# Minibinder variants against a bacterial DUF3168 domain-containing protein

Target sequence: MMAALEAARDALALCPTLVAAAAATPPRGSCHIGLEANISPASYPLVRLVPSRITPGKPYSGRTAETMIYFGMPTTLSQGLENVYSDLLELEGEILAVLKTLQGRYVETITDEDRLDAYKLMVIRCDLRV

Starting binder: SEAELERRLERIPGTRDLVLFIVPILAANPFSGPIAAEARQAMRDFGADLRRIYRAAQARGGRRAPLTRRQRARVRRLALRILRRIARALRRQ

Predicted complex (target, then binder):
């Protein structure tokens, strides 16, 4: 189970948006398993994998884990809100491309309205084989 | 097959799509013994080389600088090398 989450985390870390941020000076962005309470500005663009429910798998198929993939972008006043959502949807597309090949089943994308001001988050709900 | 994957890789025009094509191949066997270790190392190596290329582009043209034609070709060669590395590891298994 943890090995499957680590493989997914490592694959998601190669999303072009995250690679470009990691190449910056200073480096930015993060991709981790779990969601911490205090997320520094340097952690954006952000990806977090949070397993929410694990169900028994069928024989020979293993177990599945309902997983929340939080992803977010920083907000800047000079870029405006439309640019932030454009960046978020670009990152979403990258995450979905990775999930498709990890045999992850996409369920939905939800806006997380609880993060305001400097950052915007969205959440992908999916199933991962573990 | 390896030859089919290489042909598909050569037909992908954009660097973004190229990276998103190779990533799942590197993640395909996260639980297999020696192949899993090789794939994880290949993924780390690919990521490091890719970050170096993006850093060079950003140093010249800023945060959103596009890759040059030469840099795009370098990413493609890197992807081919990584694909062949995994294929060799699979054949030894």
């Amino acid at each position: 189970m943890m090995a499957a989450l680590e493989a997914a985390r490592d694959a998601l870390a190669l999303c072009p948006t995250l690679v470009a941020a990691a190449a910056a000076t200073p480096p930015r962005g993060s991709c981790h398993i779990g969601l911490e309470a205090n997320i520094s500005p340097a952690s954006y663009p952000l990806v977090r994998l949070v397993p929410s429910r694990i169900t028994p798998g069928k024989p020979y198929s293993g177990r599945t884990a309902e997983t929340m993939i939080y992803f977010g972008m920083p907000t800047t006043l000079s870029q405006g809100l439309e640019n932030v959502y454009s960046d978020l949807l670009e990152l979403e597309g990258e995450i979905l491309a990775v999930l498709k090949t990890l045999q992850g089943r996409y369920v939905e994308t939800i806006t997380d309205e609880d993060r305001l001001d400097a950052y915007k988050l969205m959440v992908i709900r999916c199933d991962l084989r573990v | 097959s390896e030859a089919e994957l290489e042909r598909r890789l050569e037909r992908i025009p954009g660097t973004r799509d190229l990276v998103l094509f190779i990533v799942p191949i590197l993640a395909a066997n996260p639980f297999s013994g020696p192949i899993a270790a090789e794939a994880r190392q290949a993924m780390r190596d690919f990521g490091a080389d890719l970050r170096r290329i993006y850093r060079a582009a950003q140093a010249r043209g800023g945060r959103r600088a596009p890759l040059t034609r030469r840099q795009r070709a370098r990413v493609r060669r890197l992807a081919l090398r990584i694909l062949r590395r995994i294929a060799r590891a699979l054949r030894r298994q």

All structures and binding effects described here were computed, and none was measured.

## L20R and A27W

The variant with L20R and A27W underperformed the reference, initially the starting binder, by a wide margin in silico. Binder L20, in helix 2, had packed against target P16, E94 and A97, while binder A27 only grazed target A11 and L102. No reliable complex was predicted after the swaps. A charge in a nonpolar contact or a bulky ring in a small space could each have been responsible.

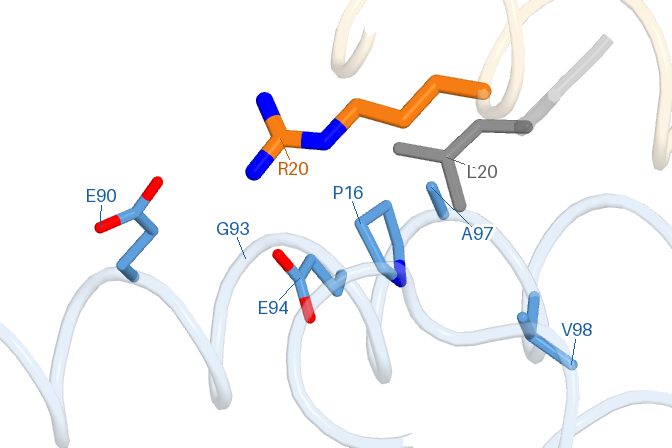
L20R near target P16, E94 and A97, with the old side chain gray, the new one orange and target residues blue. The close-ups each come from a single predicted structure, whose polar contacts are dashed; the discussion ignores those that don't recur across predictions.

## G47L, Y54F and R63M

Together, G47L, Y54F and R63M underperformed in silico. In binder helix 3, L47 reached target L14 and V19, where glycine had hardly made contact. The binder's loop residue M63 packed on target A21 and removed a like-charge pairing with target R28. However, binder F54 kept only target A20, whereas tyrosine had also covered V19, and binder V23 lost target A11. These losses may have outweighed the gains.

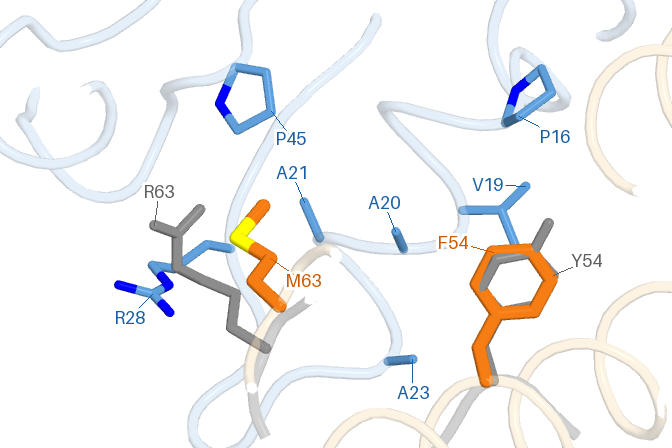
Y54F and R63M with target V19, A20, A21 and R28.

## R16K and Y54W

Pairing R16K with Y54W gave a variant that underperformed the reference in silico. Binder R16, in helix 2, had formed salt bridges with target E90 and E94 and a hydrogen bond to the E90 backbone. Lysine retained the E90 salt bridge and packing on target P16, but lost E94 and the hydrogen bond. Binder W54 touched the same residues as tyrosine, and helix 2 gained some contacts while losing one. Arginine's broader charged group may have been better at spanning both glutamates.

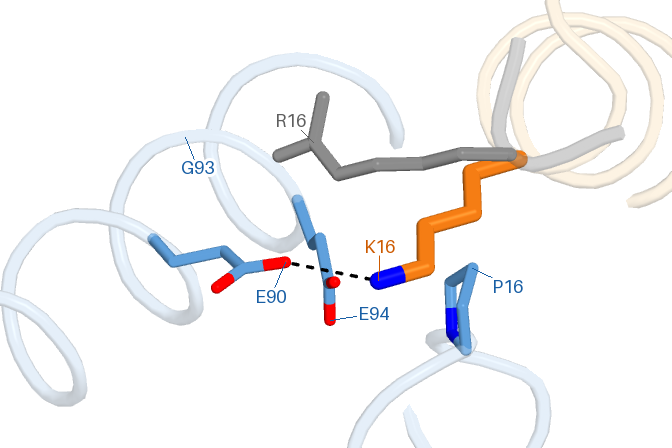
R16K beside target P16, E90 and E94.

## V19G, A27S and F46Y

The combination of V19G, A27S and F46Y fell far short in silico, with no dependable binding pose. Binder V19 had rested on target P16, and glycine both removed that side chain and tends to loosen helices. The other swaps added hydroxyls at the fringes of nonpolar contacts, binder position 27 near target A11 and L102 and position 46 near target L14. Their separate effects were unresolved.

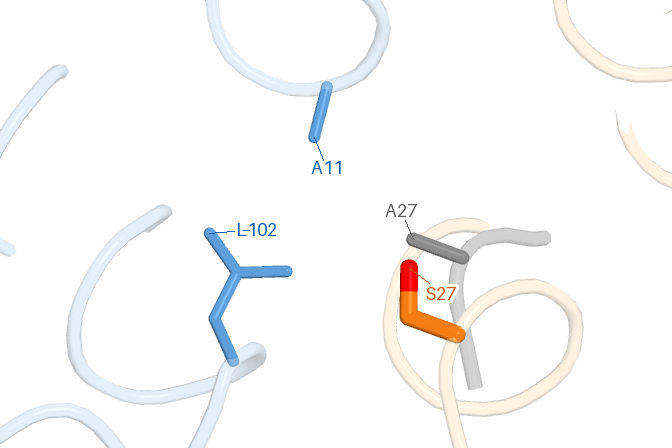
A27S near target A11 and L102.

## G47Q and R55P

With G47Q and R55P, the binder underperformed heavily in silico. Binder R55 had packed on target A23 and hydrogen-bonded to its backbone. Proline could not donate that bond and may have distorted helix 3, while glutamine at position 47 introduced a polar group near target L14. The variant could not be placed on the target with confidence.

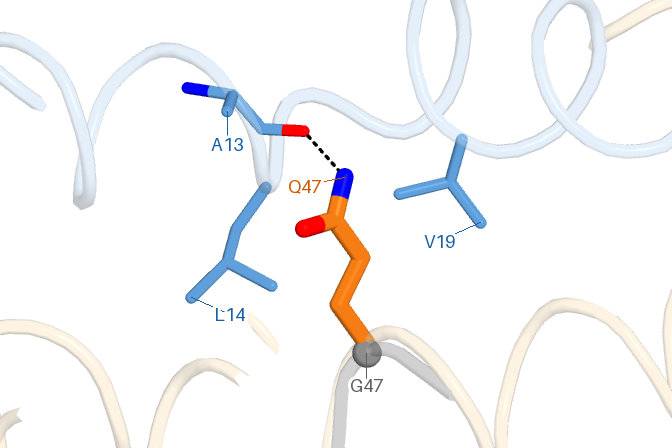
G47Q near target A13, L14 and V19.

## R16K, R51Q and R55N

A variant carrying R16K, R51Q and R55N also underperformed in silico, although most contacts survived. Binder K16 kept both salt bridges this time, but again lacked the hydrogen bond to the target E90 backbone. Binder Q51 and N55 preserved the contacts with target A22 and A23, while binder L50 lost target V19. These small changes only partly explained the result.

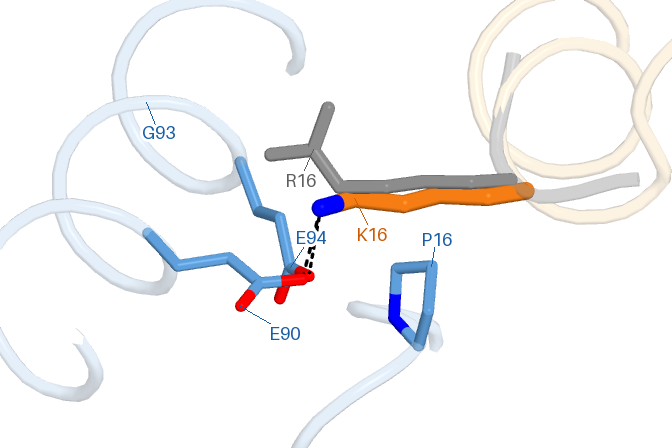
R16K with target E90, G93 and E94.

## L20Q and F31Y

L20Q plus F31Y left the binder far behind the reference in silico. Of leucine's three target partners, binder Q20 retained only A97. Nearby, binder R16 lost its backbone hydrogen bond and binder V19 left target P16. Neither ring at binder loop position 31 made steady contact. Helix 3 gained contacts around target D10, A11 and L14, but these apparently could not offset the loosening of helix 2.

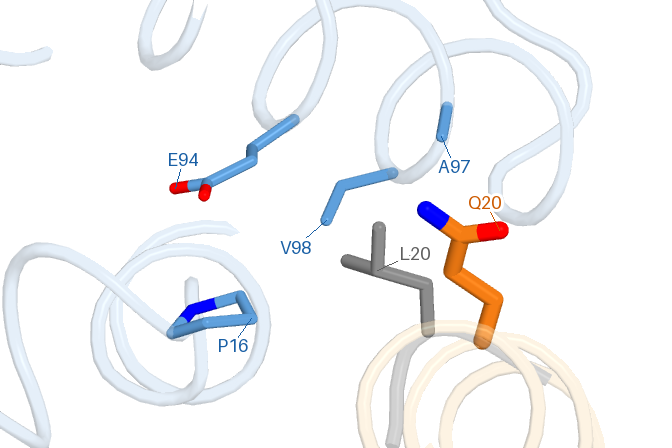
L20Q among target P16, E94, A97 and V98.

## L20I and R51Q

The swaps L20I and R51Q underperformed in silico. Binder I20 kept all of leucine's partners and added target V98, and binder Q51 still packed on target A22. The only contact lost was between binder V19 and target P16, so the contacts offered little explanation. Isoleucine's branching near the backbone or the lost charge at position 51 might have mattered.

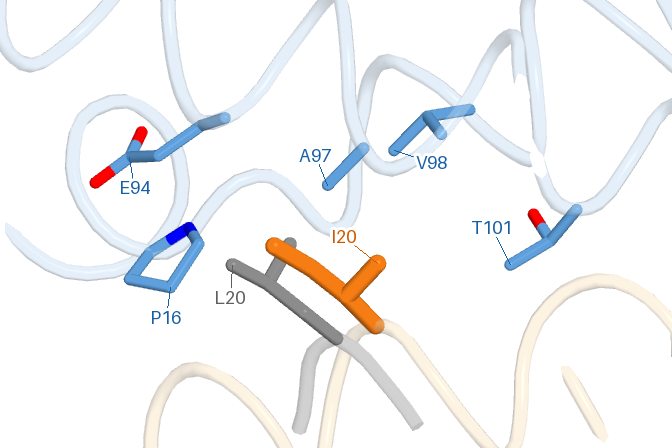
L20I against target P16, E94, A97 and V98.

## L20R and F31K

Combining L20R with F31K underperformed badly in silico and yielded no trustworthy pose. Binder F31 had no stable target contact to lose, which made the loss of leucine's packing on target P16, E94 and A97 the likelier cause. That inference fitted the other variants at position 20, where polar residues accompanied larger setbacks than isoleucine did, though no swap was tested alone.

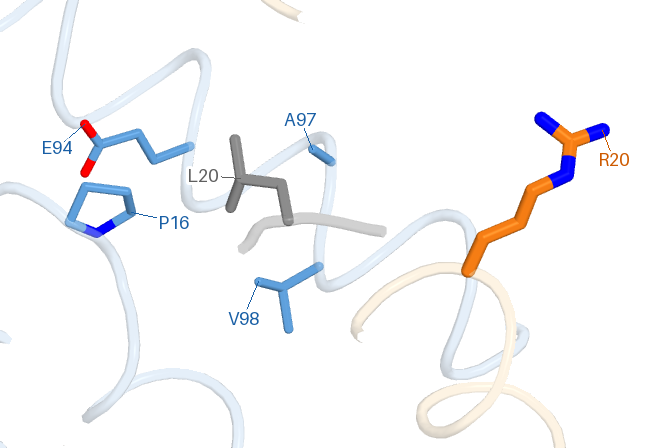
L20R near target P16, E94 and A97, with the variant overlaid on the reference's pose.

## M43Y and R64G

The M43Y and R64G variant underperformed by a large margin in silico. Binder M43, in helix 3, had lain against target D10 and L14, and the loop residue R64 had formed a salt bridge with target D87. Glycine eliminated that charge, and a rigid tyrosine may not have fitted where methionine could bend. No confident complex remained to distinguish these explanations.

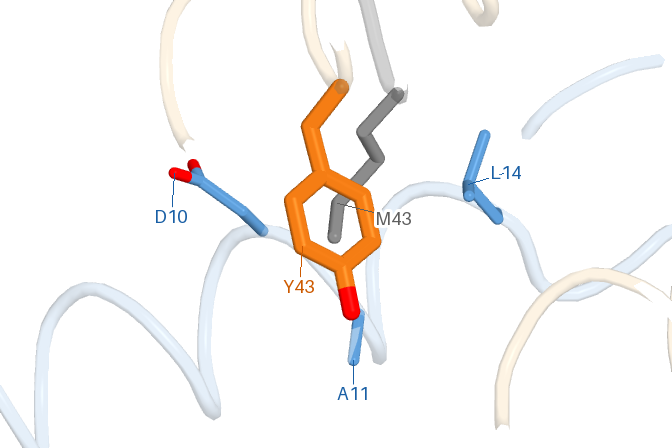
M43Y beside target D10, A11 and L14.

## R16D and M43F

R16D with M43F likewise trailed the reference severely in silico. Aspartate put a negative charge where binder R16 had paired with target E90 and E94, probably turning attraction into repulsion. Phenylalanine was another aromatic ring at binder position 43, by target D10 and L14, and again the binding pose was uncertain.

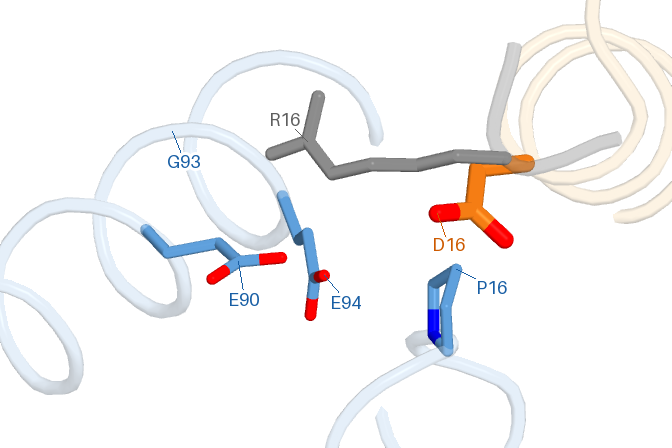
R16D near target P16, E90 and E94.

## P24K and A28E

The variant with P24K and A28E outperformed the reference in silico and replaced it. Binder K24 packed on target T101 as proline had, and E28 made no lasting target contact. Removing proline may have regularized helix 2, and lysine and glutamate four residues apart can stabilize a helix. Binder V19, L20 and V23 gained target L14, V98 and T101, respectively. The improvement came even though binder R16 lost its packing on target P16 and both polar links to E90.

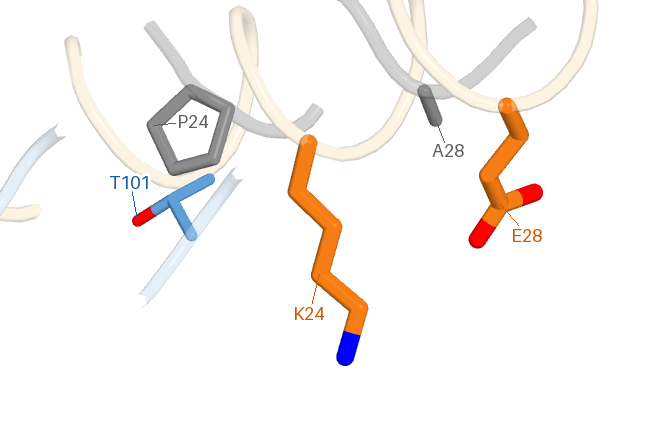
P24K and A28E, shown with target T101.

## F46L and R55W

Against the new reference, F46L and R55W underperformed sharply in silico, leaving no credible pose. In that reference, binder F46 packed on target L14, and binder R55 hydrogen-bonded to the backbone of target A22 and A23. Leucine offered less surface for packing, and tryptophan probably could not reproduce arginine's bonds.

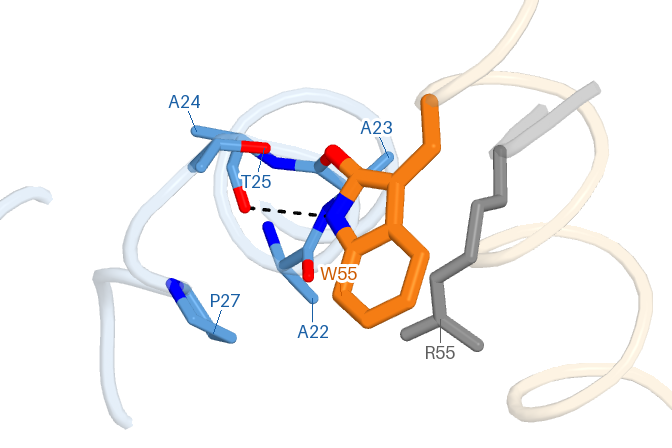
R55W near target A22, A23 and A24.

## Q58F and R64E

Introducing Q58F and R64E made the binder greatly underperform in silico. Binder Q58 had hydrogen-bonded to the backbone of target A20, which a phenylalanine side chain cannot do. Binder R64 was by then only brushing target L77 and D87, but glutamate there might have been repelled by D87. The complex could not be modelled reliably.

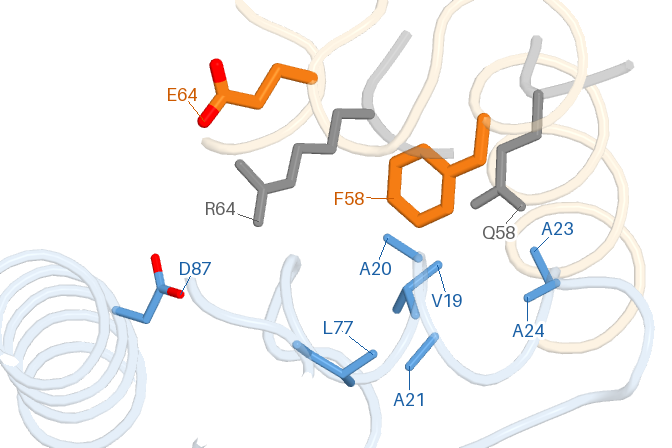
Q58F and R64E with target A20, A23, L77 and D87, the variant overlaid on the reference's pose.

## P30L, A79G and I82L

The variant bearing P30L, A79G and I82L outperformed in silico and became the reference. Binder L30, in helix 2, packed on target A7, whereas proline had made no steady contact. Binder R16 regained packing on target P16 and E94 and its hydrogen bond to the E90 backbone, while binder V19, L20 and V23 each shed a contact. Positions 79 and 82, in binder helix 4, had no regular target partner. The new nonpolar contact was a plausible contributor, but it was not isolated.

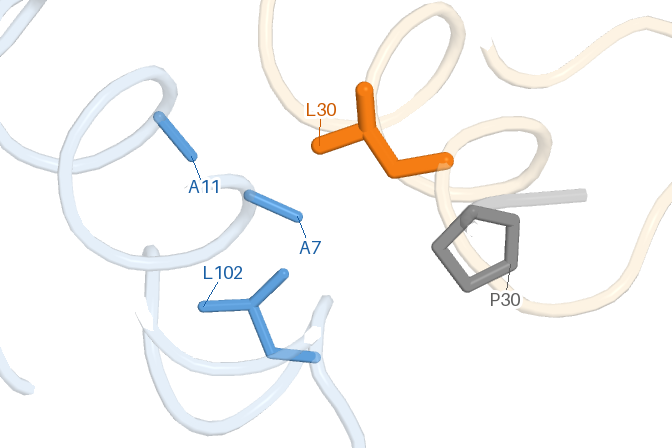
P30L with target A7, A11 and L102.

## M43L and L90K

In silico, M43L and L90K outperformed the reference, and both were carried forward. Binder L43 packed on target A11 and L14, just as methionine did in the reference, and K90 in binder helix 4 had no steady target contact. Binder R40 gained packing on target E6 and A7, while binder F31 lost target A4 and A7. Leucine may have suited this site by staying nonpolar without an aromatic ring's bulk, although the credit could not be divided between the swaps.

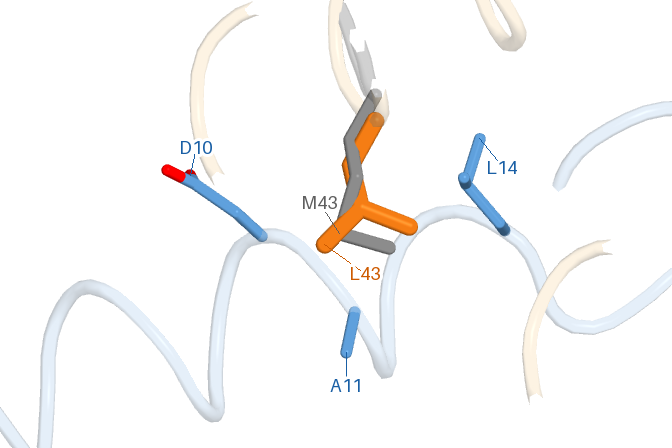
M43L beside target D10, A11 and L14.

## The resulting design

The best design carried P24K, A28E, P30L, M43L, A79G, I82L and L90K. It far outperformed the starting binder in silico and had a confidently predicted interface.

Final binder: SEAELERRLERIPGTRDLVLFIVKILAENLFSGPIAAEARQALRDFGADLRRIYRAAQARGGRRAPLTRRQRARVRRLGLRLLRRIARAKRRQ

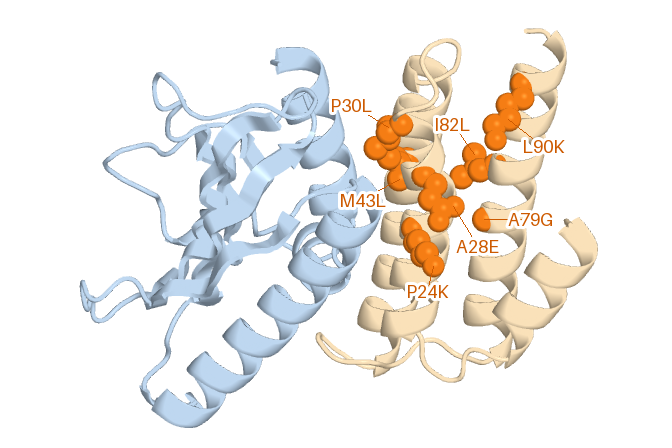
The final complex, with the target pale blue, the binder pale orange and side chains that differ from the start as orange spheres.

## What the predictions favored

Because swaps always came in groups, preferences at single positions remained inferences. The predictions favored a nonpolar center built from binder helices 2 and 3. Binder L20 lay on target P16, E94 and A97, supported by binder V19 on P16. Binder V23 and L43 covered target L14, L30 reached target A7, and L50 and Y54 covered target V19. Lysine at binder position 24, against target T101, and leucine at 30 each replaced a helical proline in an improved variant.

Around that center, the modelled interface favored arginines facing the target's acids: binder R16 at E90 and E94, R40 at E6 and D10, R44 at D10, and R64 at D87. Binder Q58 supplied hydrogen bonds to the backbone of target A20 and A24, and binder F31 packed on target L102, Q103 and R129.

The predictions argued against polar residues at binder position 20, acids at 16 or 64, aromatic rings at 43 or 58, and proline or tryptophan at 55. Even the conservative swaps R16K, L20I, Y54F and Y54W appeared only in variants that underperformed in silico, so the predictions favored keeping R16, L20 and Y54.